Editing an antibody Fv against an actinomycete response regulator

Target sequence: MERLATALGTATMATARAEAVLADQANQLRAREAEVLKLVGHALSNTEIATRLNVSEATVKTHLNRAMAKLNLGSRAQMVALAYESGLVTPGGGDGR

Starting Fv: VH: EVQLVESGGGLVQPGGSLRLSCATSGFTFSDGWMSWVRQAPGKGLVWIGEVNLRNGGANYTPSLKDQFTISRDNAKNTLYLQMNSLRAEDTAVYYCTRGNPGSDIVRNDALAYWGQGTLVTVSS VL: DIQMTQSPSSLSASVGDRVTITCRASQDVFISLNWYQQKPGKAPKLLIYYADKLQSGVPSRFSGSGSGTDFTFTISSLQPEDIATYYCQQSDDVPLTFGQGTKLEIK

Structure prediction before any mutation:
Amino acid sequence: MERLATALGTATMATARAEAVLADQANQLRAREAEVLKLVGHALSNTEIATRLNVSEATVKTHLNRAMAKLNLGSRAQMVALAYESGLVTPGGGDGR
Amino acid sequence: EVQLVESGGGLVQPGGSLRLSCATSGFTFSDGWMSWVRQAPGKGLVWIGEVNLRNGGANYTPSLKDQFTISRDNAKNTLYLQMNSLRAEDTAVYYCTRGNPGSDIVRNDALAYWGQGTLVTVSS
Amino acid sequence: DIQMTQSPSSLSASVGDRVTITCRASQDVFISLNWYQQKPGKAPKLLIYYADKLQSGVPSRFSGSGSGTDFTFTISSLQPEDIATYYCQQSDDVPLTFGQGTKLEIK
């Protein structure tokens, strides 16, 4: 019970942060940044993303850093969470809300 | 229906200033981005810059940043272009533009809605 | 700044012809490439966004393709009302930039 309550509390705080970020439309991503975030949400490494998009790994890092700064994110886990919370990535393709 | 109507164009002397307005209706003005684009007679299209309607953040074509300021007044649903130190090469039709709605975190950058434009002529 | 180069600068074609216009970016712009139609005395009208997506209300004879640096715009069967100048425009990075335009005339 306590582990579930803690996990729910953590998820609630992450959701509230995501809602605050989404409410500030000044931080919207351009299509390229969104594609990189989507691939992070699909658990691709920077190397895999670079190969998929036919760009250097340094370019992938640049786009990730821009996305993290725009969305006020500090970790890859937070990026994955926001990718799902925003609907940019959906589990199983048909798992809406 | 989305409507954009530019006004404030006219004849201005070199070195002068002018403020253009873009009156808007048919969408929630406080959300999203709007842009100004100009077209000199017989020439192509030049993007001037954009402003985020919610927070006022702006991006500009670097060579135009020192002459032009984009702002908005959300209470009046109006976008502005302040133009300073005008020169003959600034003679153009000026358009305000807006994209389709994006998603919550991804903007749609294509310019889907355009006003009919207002002509600015810089001549002595 | 990203330079956009259209080819050809002008062309003439007959009603019913397939028309193709190309656009090359000076650097990779992903899929962030849009196509506009402008008739004399009118504002530009968006036709295609994100390389291949048809804007609402635009006839299906218009299409686009490409990614990276090379993009193609196609009118599958030219109609008399398609006389216009066509512009490509990248929206991958500021400043947003347009191609120089392609003037389309009907023979």

The target was a response regulator transcription factor from Actinomycetes, and the site centred on its Q25 to R30 loop and the flanking helices. Binder residues are marked HC (heavy chain) or LC (light chain), and unmarked residues are the target's. Numbering is sequential along each chain, not by an antibody scheme.

At the start, the HC CDR3 backbone paired with that of L29, HC E50 and HC D109 formed salt bridges with R30, and LC D28 and LC D92 did likewise with R32. All structures and binding effects here are a model's predictions, presumably reasonable but not measured. Each step began from the baseline, meaning the best design so far.

In step 1, the HC R107->A / LC D28->S / LC D92->N variant was predicted to engage the target far less strongly than the starting baseline. HC R107 had lain against Q28 and R30, and both LC aspartates had paired with R32. The variant could not be placed reliably, but any relief of repulsion between HC R107 and R30 was apparently outweighed by lost packing and charge pairing.

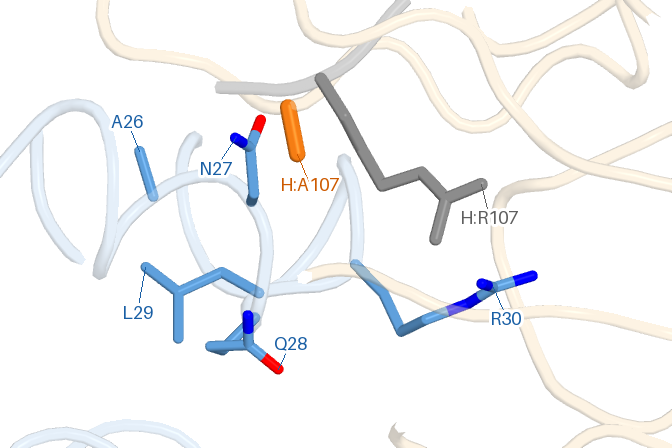
HC R107->A, with the old side chain in gray, the new one in orange and target residues A26 to R30 in blue. Each close-up shows one of several predicted models, with close polar atoms joined by dashes; a bond that most other predictions lack is treated as absent in the text.

In step 2, the HC I105->N / HC D109->Q form performed worse than the baseline in the prediction. HC I105 had rested against L22 and S86, while HC D109 countered R30. No dependable binding mode emerged, though neutral amides were plausibly poor substitutes for a hydrophobe and an acid.

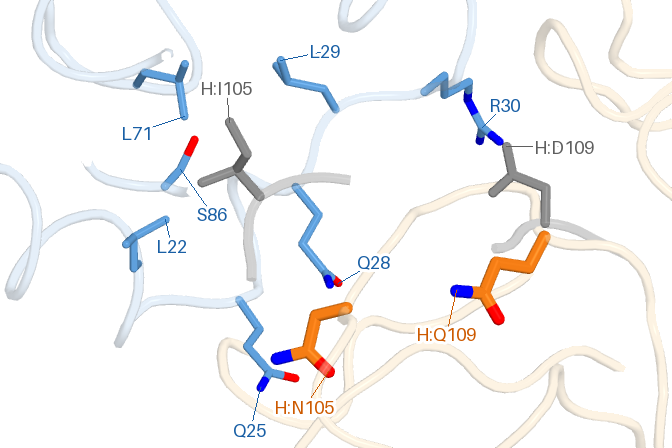
HC I105->N / HC D109->Q laid onto the baseline pose, with L22, L29, R30 and S86.

With HC D104->Y / HC V106->I / LC V94->Y in place for step 3, predicted binding was about the same as for the baseline. HC position 104 traded L22 for S86, HC I106 reached A31 as well as A34, and LC Y94 hydrogen bonded to R30, which the valine had only grazed. However, HC N52 and HC N55 left A26, so gains and losses may have cancelled. The edits were not kept.

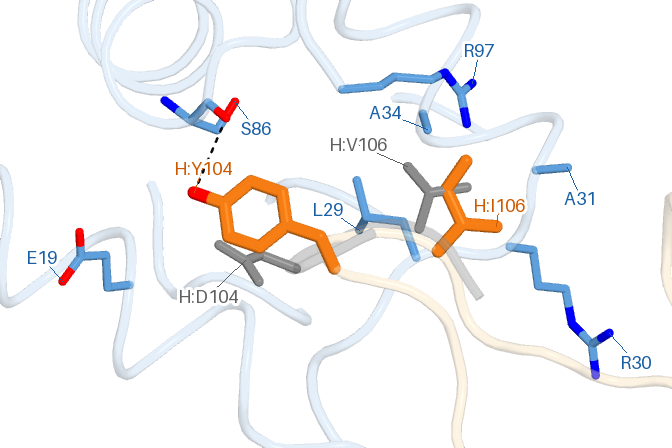
HC V106->I / HC D104->Y, shown with R30, A31, A34 and S86.

The step 4 variant, HC V106->W / LC F30->H / LC S91->Y, was modelled as engaging far less strongly than the baseline. HC V106 had sat against A34, LC F30 had covered A31, R32 and E35, and LC S91 had skimmed R30. The larger rings may have crowded the site, but the new geometry was too uncertain to tell.

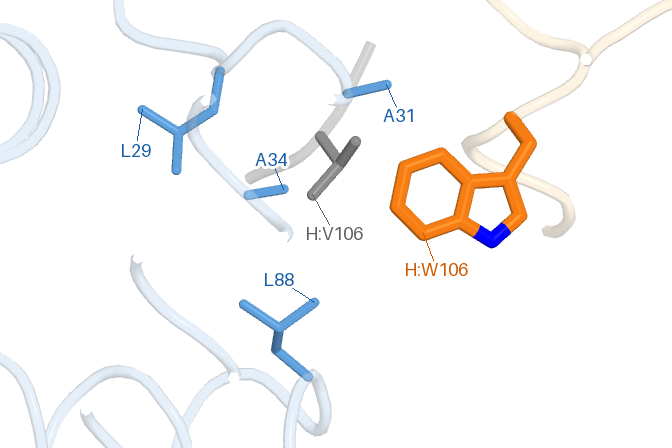
HC V106->W overlaid on the baseline pose, among L29, A31, A34 and L88.

In step 5, the HC R54->K / HC I105->D / LC D28->E form was predicted to perform far worse than the baseline. HC R54 had bonded to the A23 backbone and LC D28 to R32, and the new contacts could not be established. As in step 2, a polar group replaced HC I105 beside L22, where shedding its water would probably be costly.

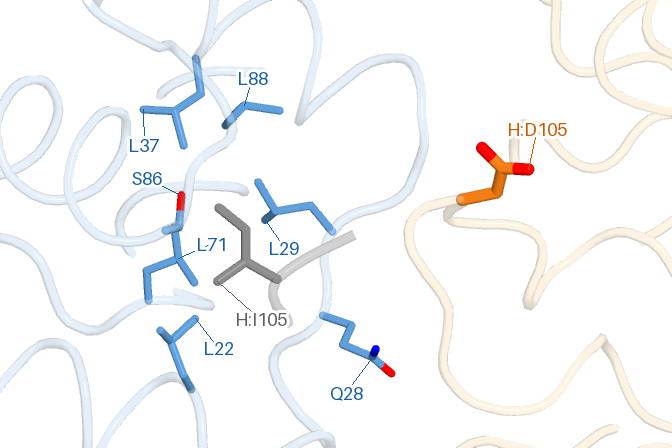
HC I105->D laid onto the baseline pose, with L22, L29, L71 and S86.

With HC R54->Y / LC F30->R in step 6, computed binding was far weaker than for the baseline, and the complex had no trustworthy arrangement. The edits removed the arginine that had reached A23 and the ring lying across A31, R32 and E35. A new positive charge near R32 may also have been unwelcome.

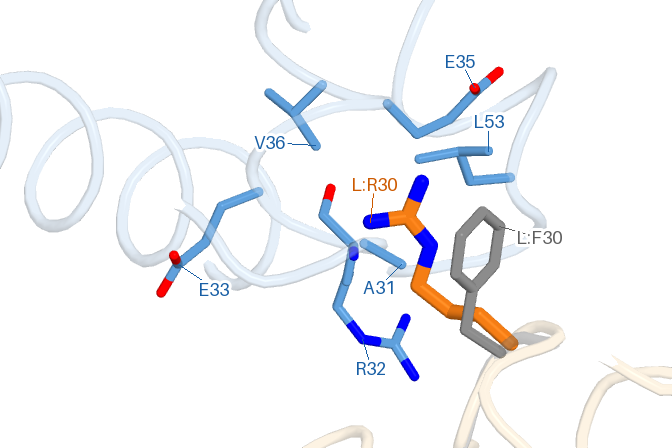
LC F30->R overlaid on the baseline pose, beside A31, R32 and E35.

The HC D109->F / LC D92->N variant of step 7 was expected to engage far less strongly than the baseline. The aspartates had paired with R30 and R32, respectively. The variant's placement was unresolved, but taking an acidic partner from each arginine is a likely explanation.

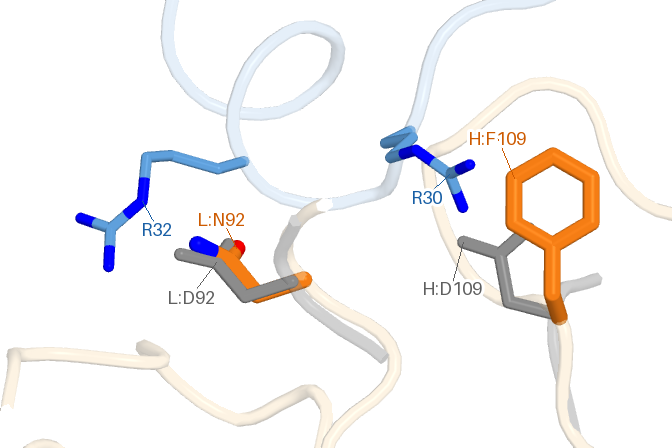
LC D92->N / HC D109->F laid onto the baseline pose, with R30 and R32.

In step 8, the HC D31->G / LC F30->Q form fared far worse than the baseline in the model. HC D31 had only brushed Q25, which makes the loss of the LC F30 ring from the helix surface the likelier cause. With paired edits and no reliable structure, that remains an inference.

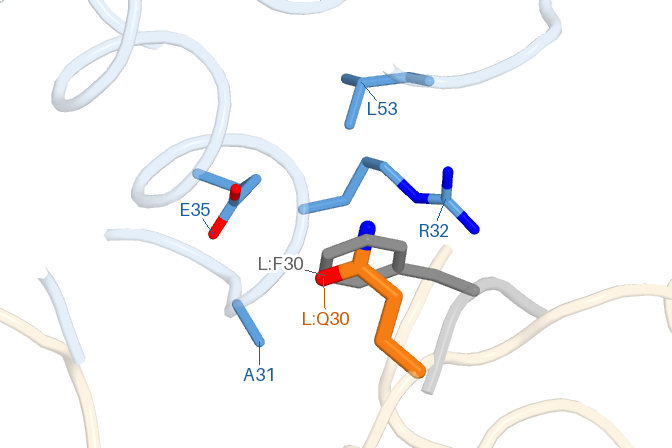
LC F30->Q, shown with A31, R32, E35 and L53.

With HC R54->K / HC D104->R in step 9, predicted binding was stronger than for the baseline. HC K54 gave up the hydrogen bond to A23, while HC R104 kept the L22 contact, added Q25 and paired backbones with N27. HC W33 and HC I105 gained bonds to the N27 and Q28 backbones, although packing on A26 was lost. A closer fit along the loop may explain the gain, and both edits entered the baseline.

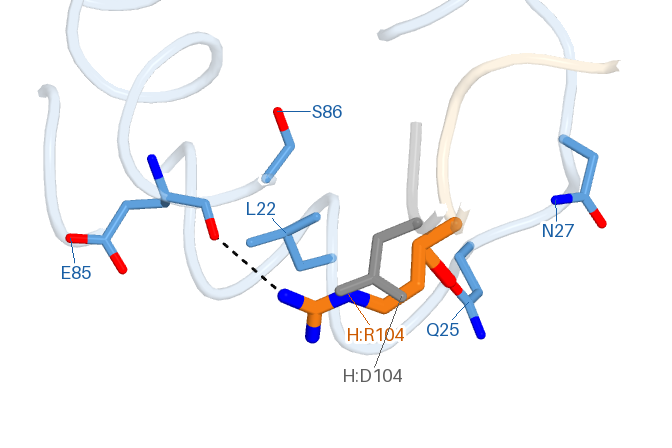
HC D104->R, shown with L22, Q25, N27, E85 and S86.

In step 10, the HC D31->E / HC G99->N / LC D92->E variant was predicted to engage less strongly than the new baseline. HC E31 reached Q25 and HC N99 made no lasting contact, while LC E92 lost the salt bridge to R32. Bonds to the A26 and N27 backbones also disappeared, and new ones to A23 and Q28 apparently did not compensate.

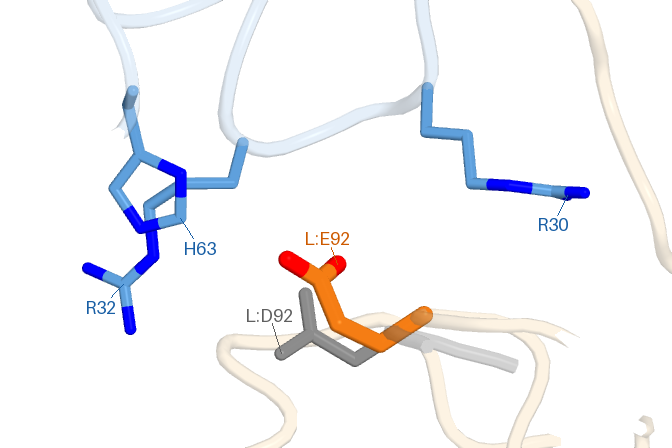
LC D92->E, shown with R30, R32 and H63.

The step 11 form, HC N100->L / LC D92->E, performed worse than the baseline in the calculation. HC position 100 had no stable target contact before or after. LC E92 again missed the R32 salt bridge, and HC W33, HC S103 and HC R104 lost their bonds to N27, suggesting a looser hold on the loop.

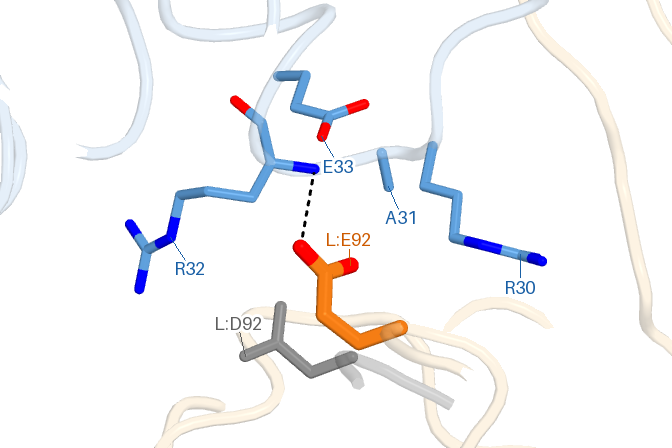
LC D92->E beside target residues R30 to E33.

With HC G99->N / HC L111->M / LC D92->E in step 12, modelled binding was stronger than for the baseline. This time LC E92 kept the R32 salt bridge, and HC W33, HC K54 and HC I105 settled against Q28, A26 and Q25, respectively. Neither edited HC position contacted the target steadily, so any contribution was presumably indirect, perhaps through the shape of HC CDR3. No single edit can be credited, and all three were carried forward.

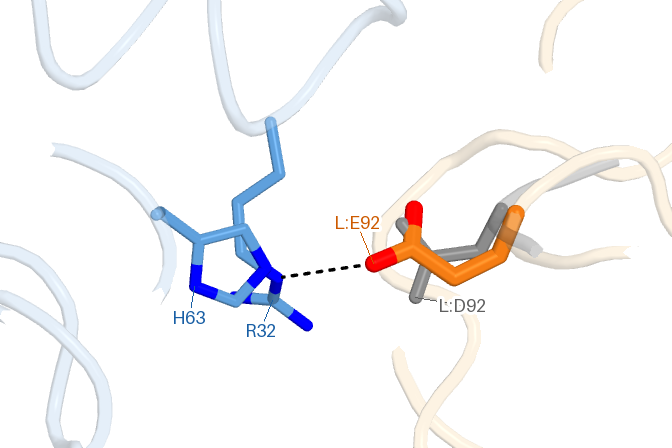
LC D92->E, shown with R32 and H63.

In step 13, the HC K54->W / LC S91->N variant was computed to engage far less strongly than the updated baseline. LC N91 preserved the backbone hydrogen bond to R30. The tryptophan spread over D24 to A26 but lacked the lysine's bond to Q25, and HC R104 lost its pairing with N27. The bulky ring may have disturbed the loop's fit.

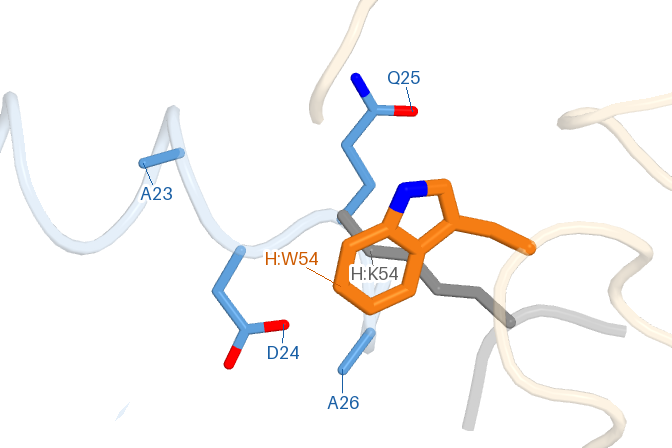
HC K54->W beside target residues A23 to A26.

In step 14, the HC W33->Q / HC R104->S form was predicted to perform far worse than the baseline. HC W33 had held N27 and Q28, and HC R104 had spanned L22, N27 and E85. Their replacements bonded to Q25 and S86 instead, and the binder shifted, suggesting that the larger side chains had helped position it.

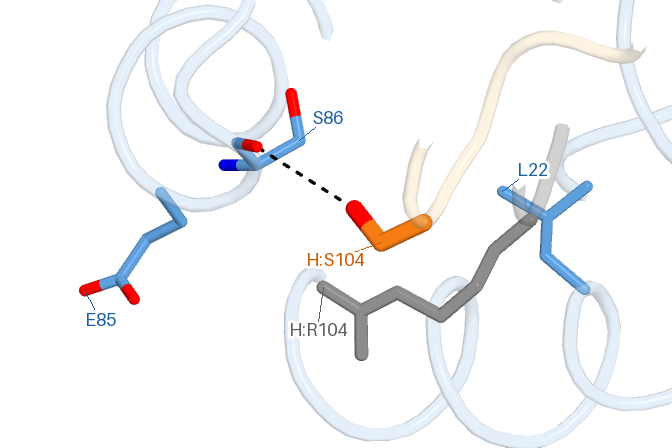
HC R104->S, shown with L22, E85 and S86.

With HC N52->G / HC S103->G / HC I105->V in step 15, expected binding was far weaker than for the baseline. HC G52 lost the bond to A26. HC V105 still paired with L29 but no longer reached Q25, L71 or S86. HC G103 gained a backbone bond to Q28, apparently too little to offset the trimmed side chains and added flexibility.

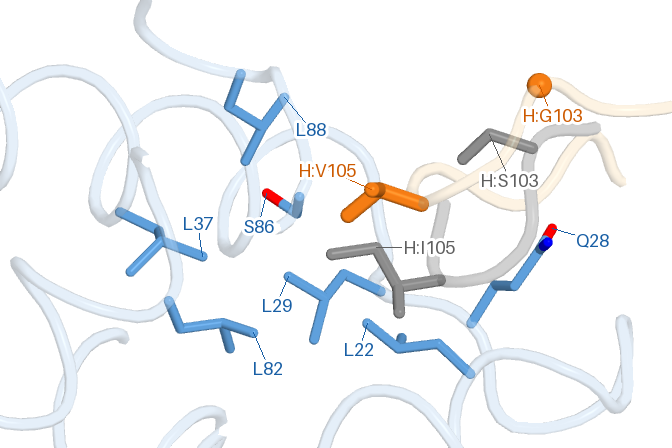
HC I105->V / HC S103->G, shown with L22, Q28, L29 and S86.

The step 16 variant, HC D31->E / HC K54->G / LC E92->D, engaged less strongly than the baseline in the prediction. LC D92 maintained the R32 salt bridge, and HC E31 only grazed Q25. HC G54 gave up the lysine's contacts with Q25 and A26, a plausible source of the decline.

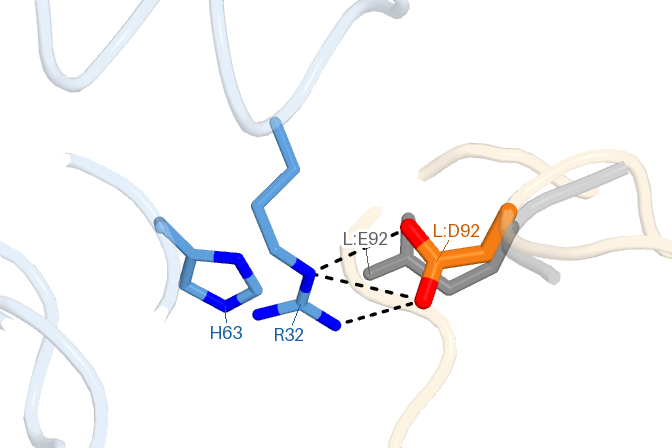
LC E92->D, shown with R32 and H63.

In step 17, the LC I31->V / LC L96->R form was modelled as performing far worse than the baseline. LC L96 had lightly touched R30, and neither new residue contacted the target consistently. Yet the salt bridge from HC E50 to R30 vanished, perhaps because the added arginine competed for the acid or repelled R30.

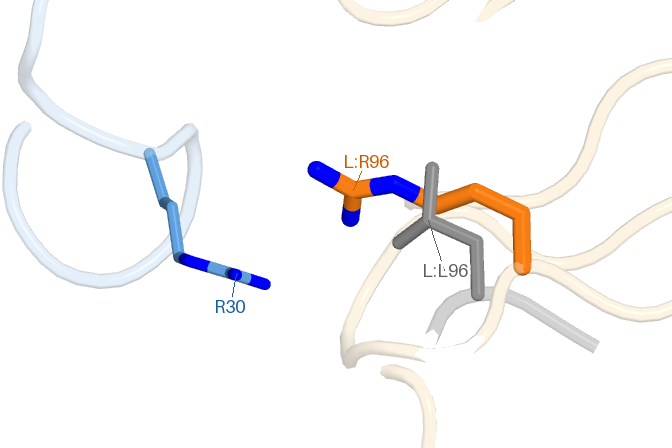
LC L96->R, shown with R30.

The best design overall came from step 12 and carried HC R54->K / HC G99->N / HC D104->R / HC L111->M / LC D92->E. It was predicted to bind far better than the start, with moderate confidence in the modelled interface.

Final Fv: VH: EVQLVESGGGLVQPGGSLRLSCATSGFTFSDGWMSWVRQAPGKGLVWIGEVNLKNGGANYTPSLKDQFTISRDNAKNTLYLQMNSLRAEDTAVYYCTRNNPGSRIVRNDAMAYWGQGTLVTVSS VL: DIQMTQSPSSLSASVGDRVTITCRASQDVFISLNWYQQKPGKAPKLLIYYADKLQSGVPSRFSGSGSGTDFTFTISSLQPEDIATYYCQQSEDVPLTFGQGTKLEIK

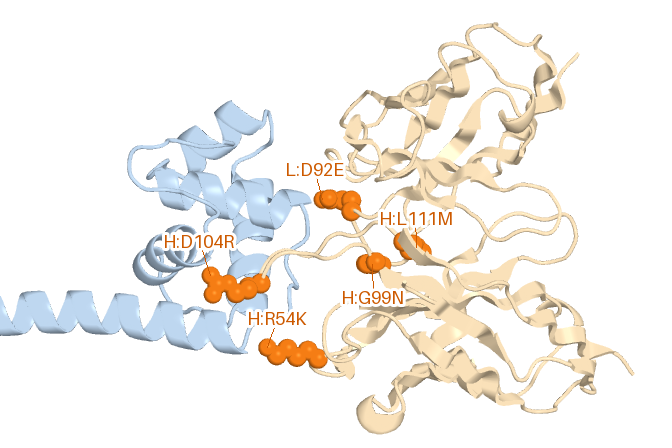
The whole final complex, with the target in pale blue, the binder in pale orange and side chains that differ from the start as orange spheres.

Overall, the predictions favor acids facing the target's arginines: HC E50 and HC D109 for R30, and LC D28 and an acid at LC position 92 for R32. Aspartate or glutamate could serve there, though glutamate's pairing depended on the accompanying edits. They also favor a close fit along Q25 to L29, through the HC CDR3 backbone, the ring of HC W33, hydrogen bonding from HC N52 and HC K54, and the long side chains of HC R104 and HC R107. Nonpolar packing came from HC I105, a modest aliphatic residue at HC position 106 and the aromatic LC F30.

The predictions argue against neutralizing those acids, making HC I105 polar or shorter, replacing LC F30 with a polar residue, putting large rings at HC positions 54 or 106, and adding positive charge near R30 or R32. Every step combined edits, so these preferences are inferred from the combinations.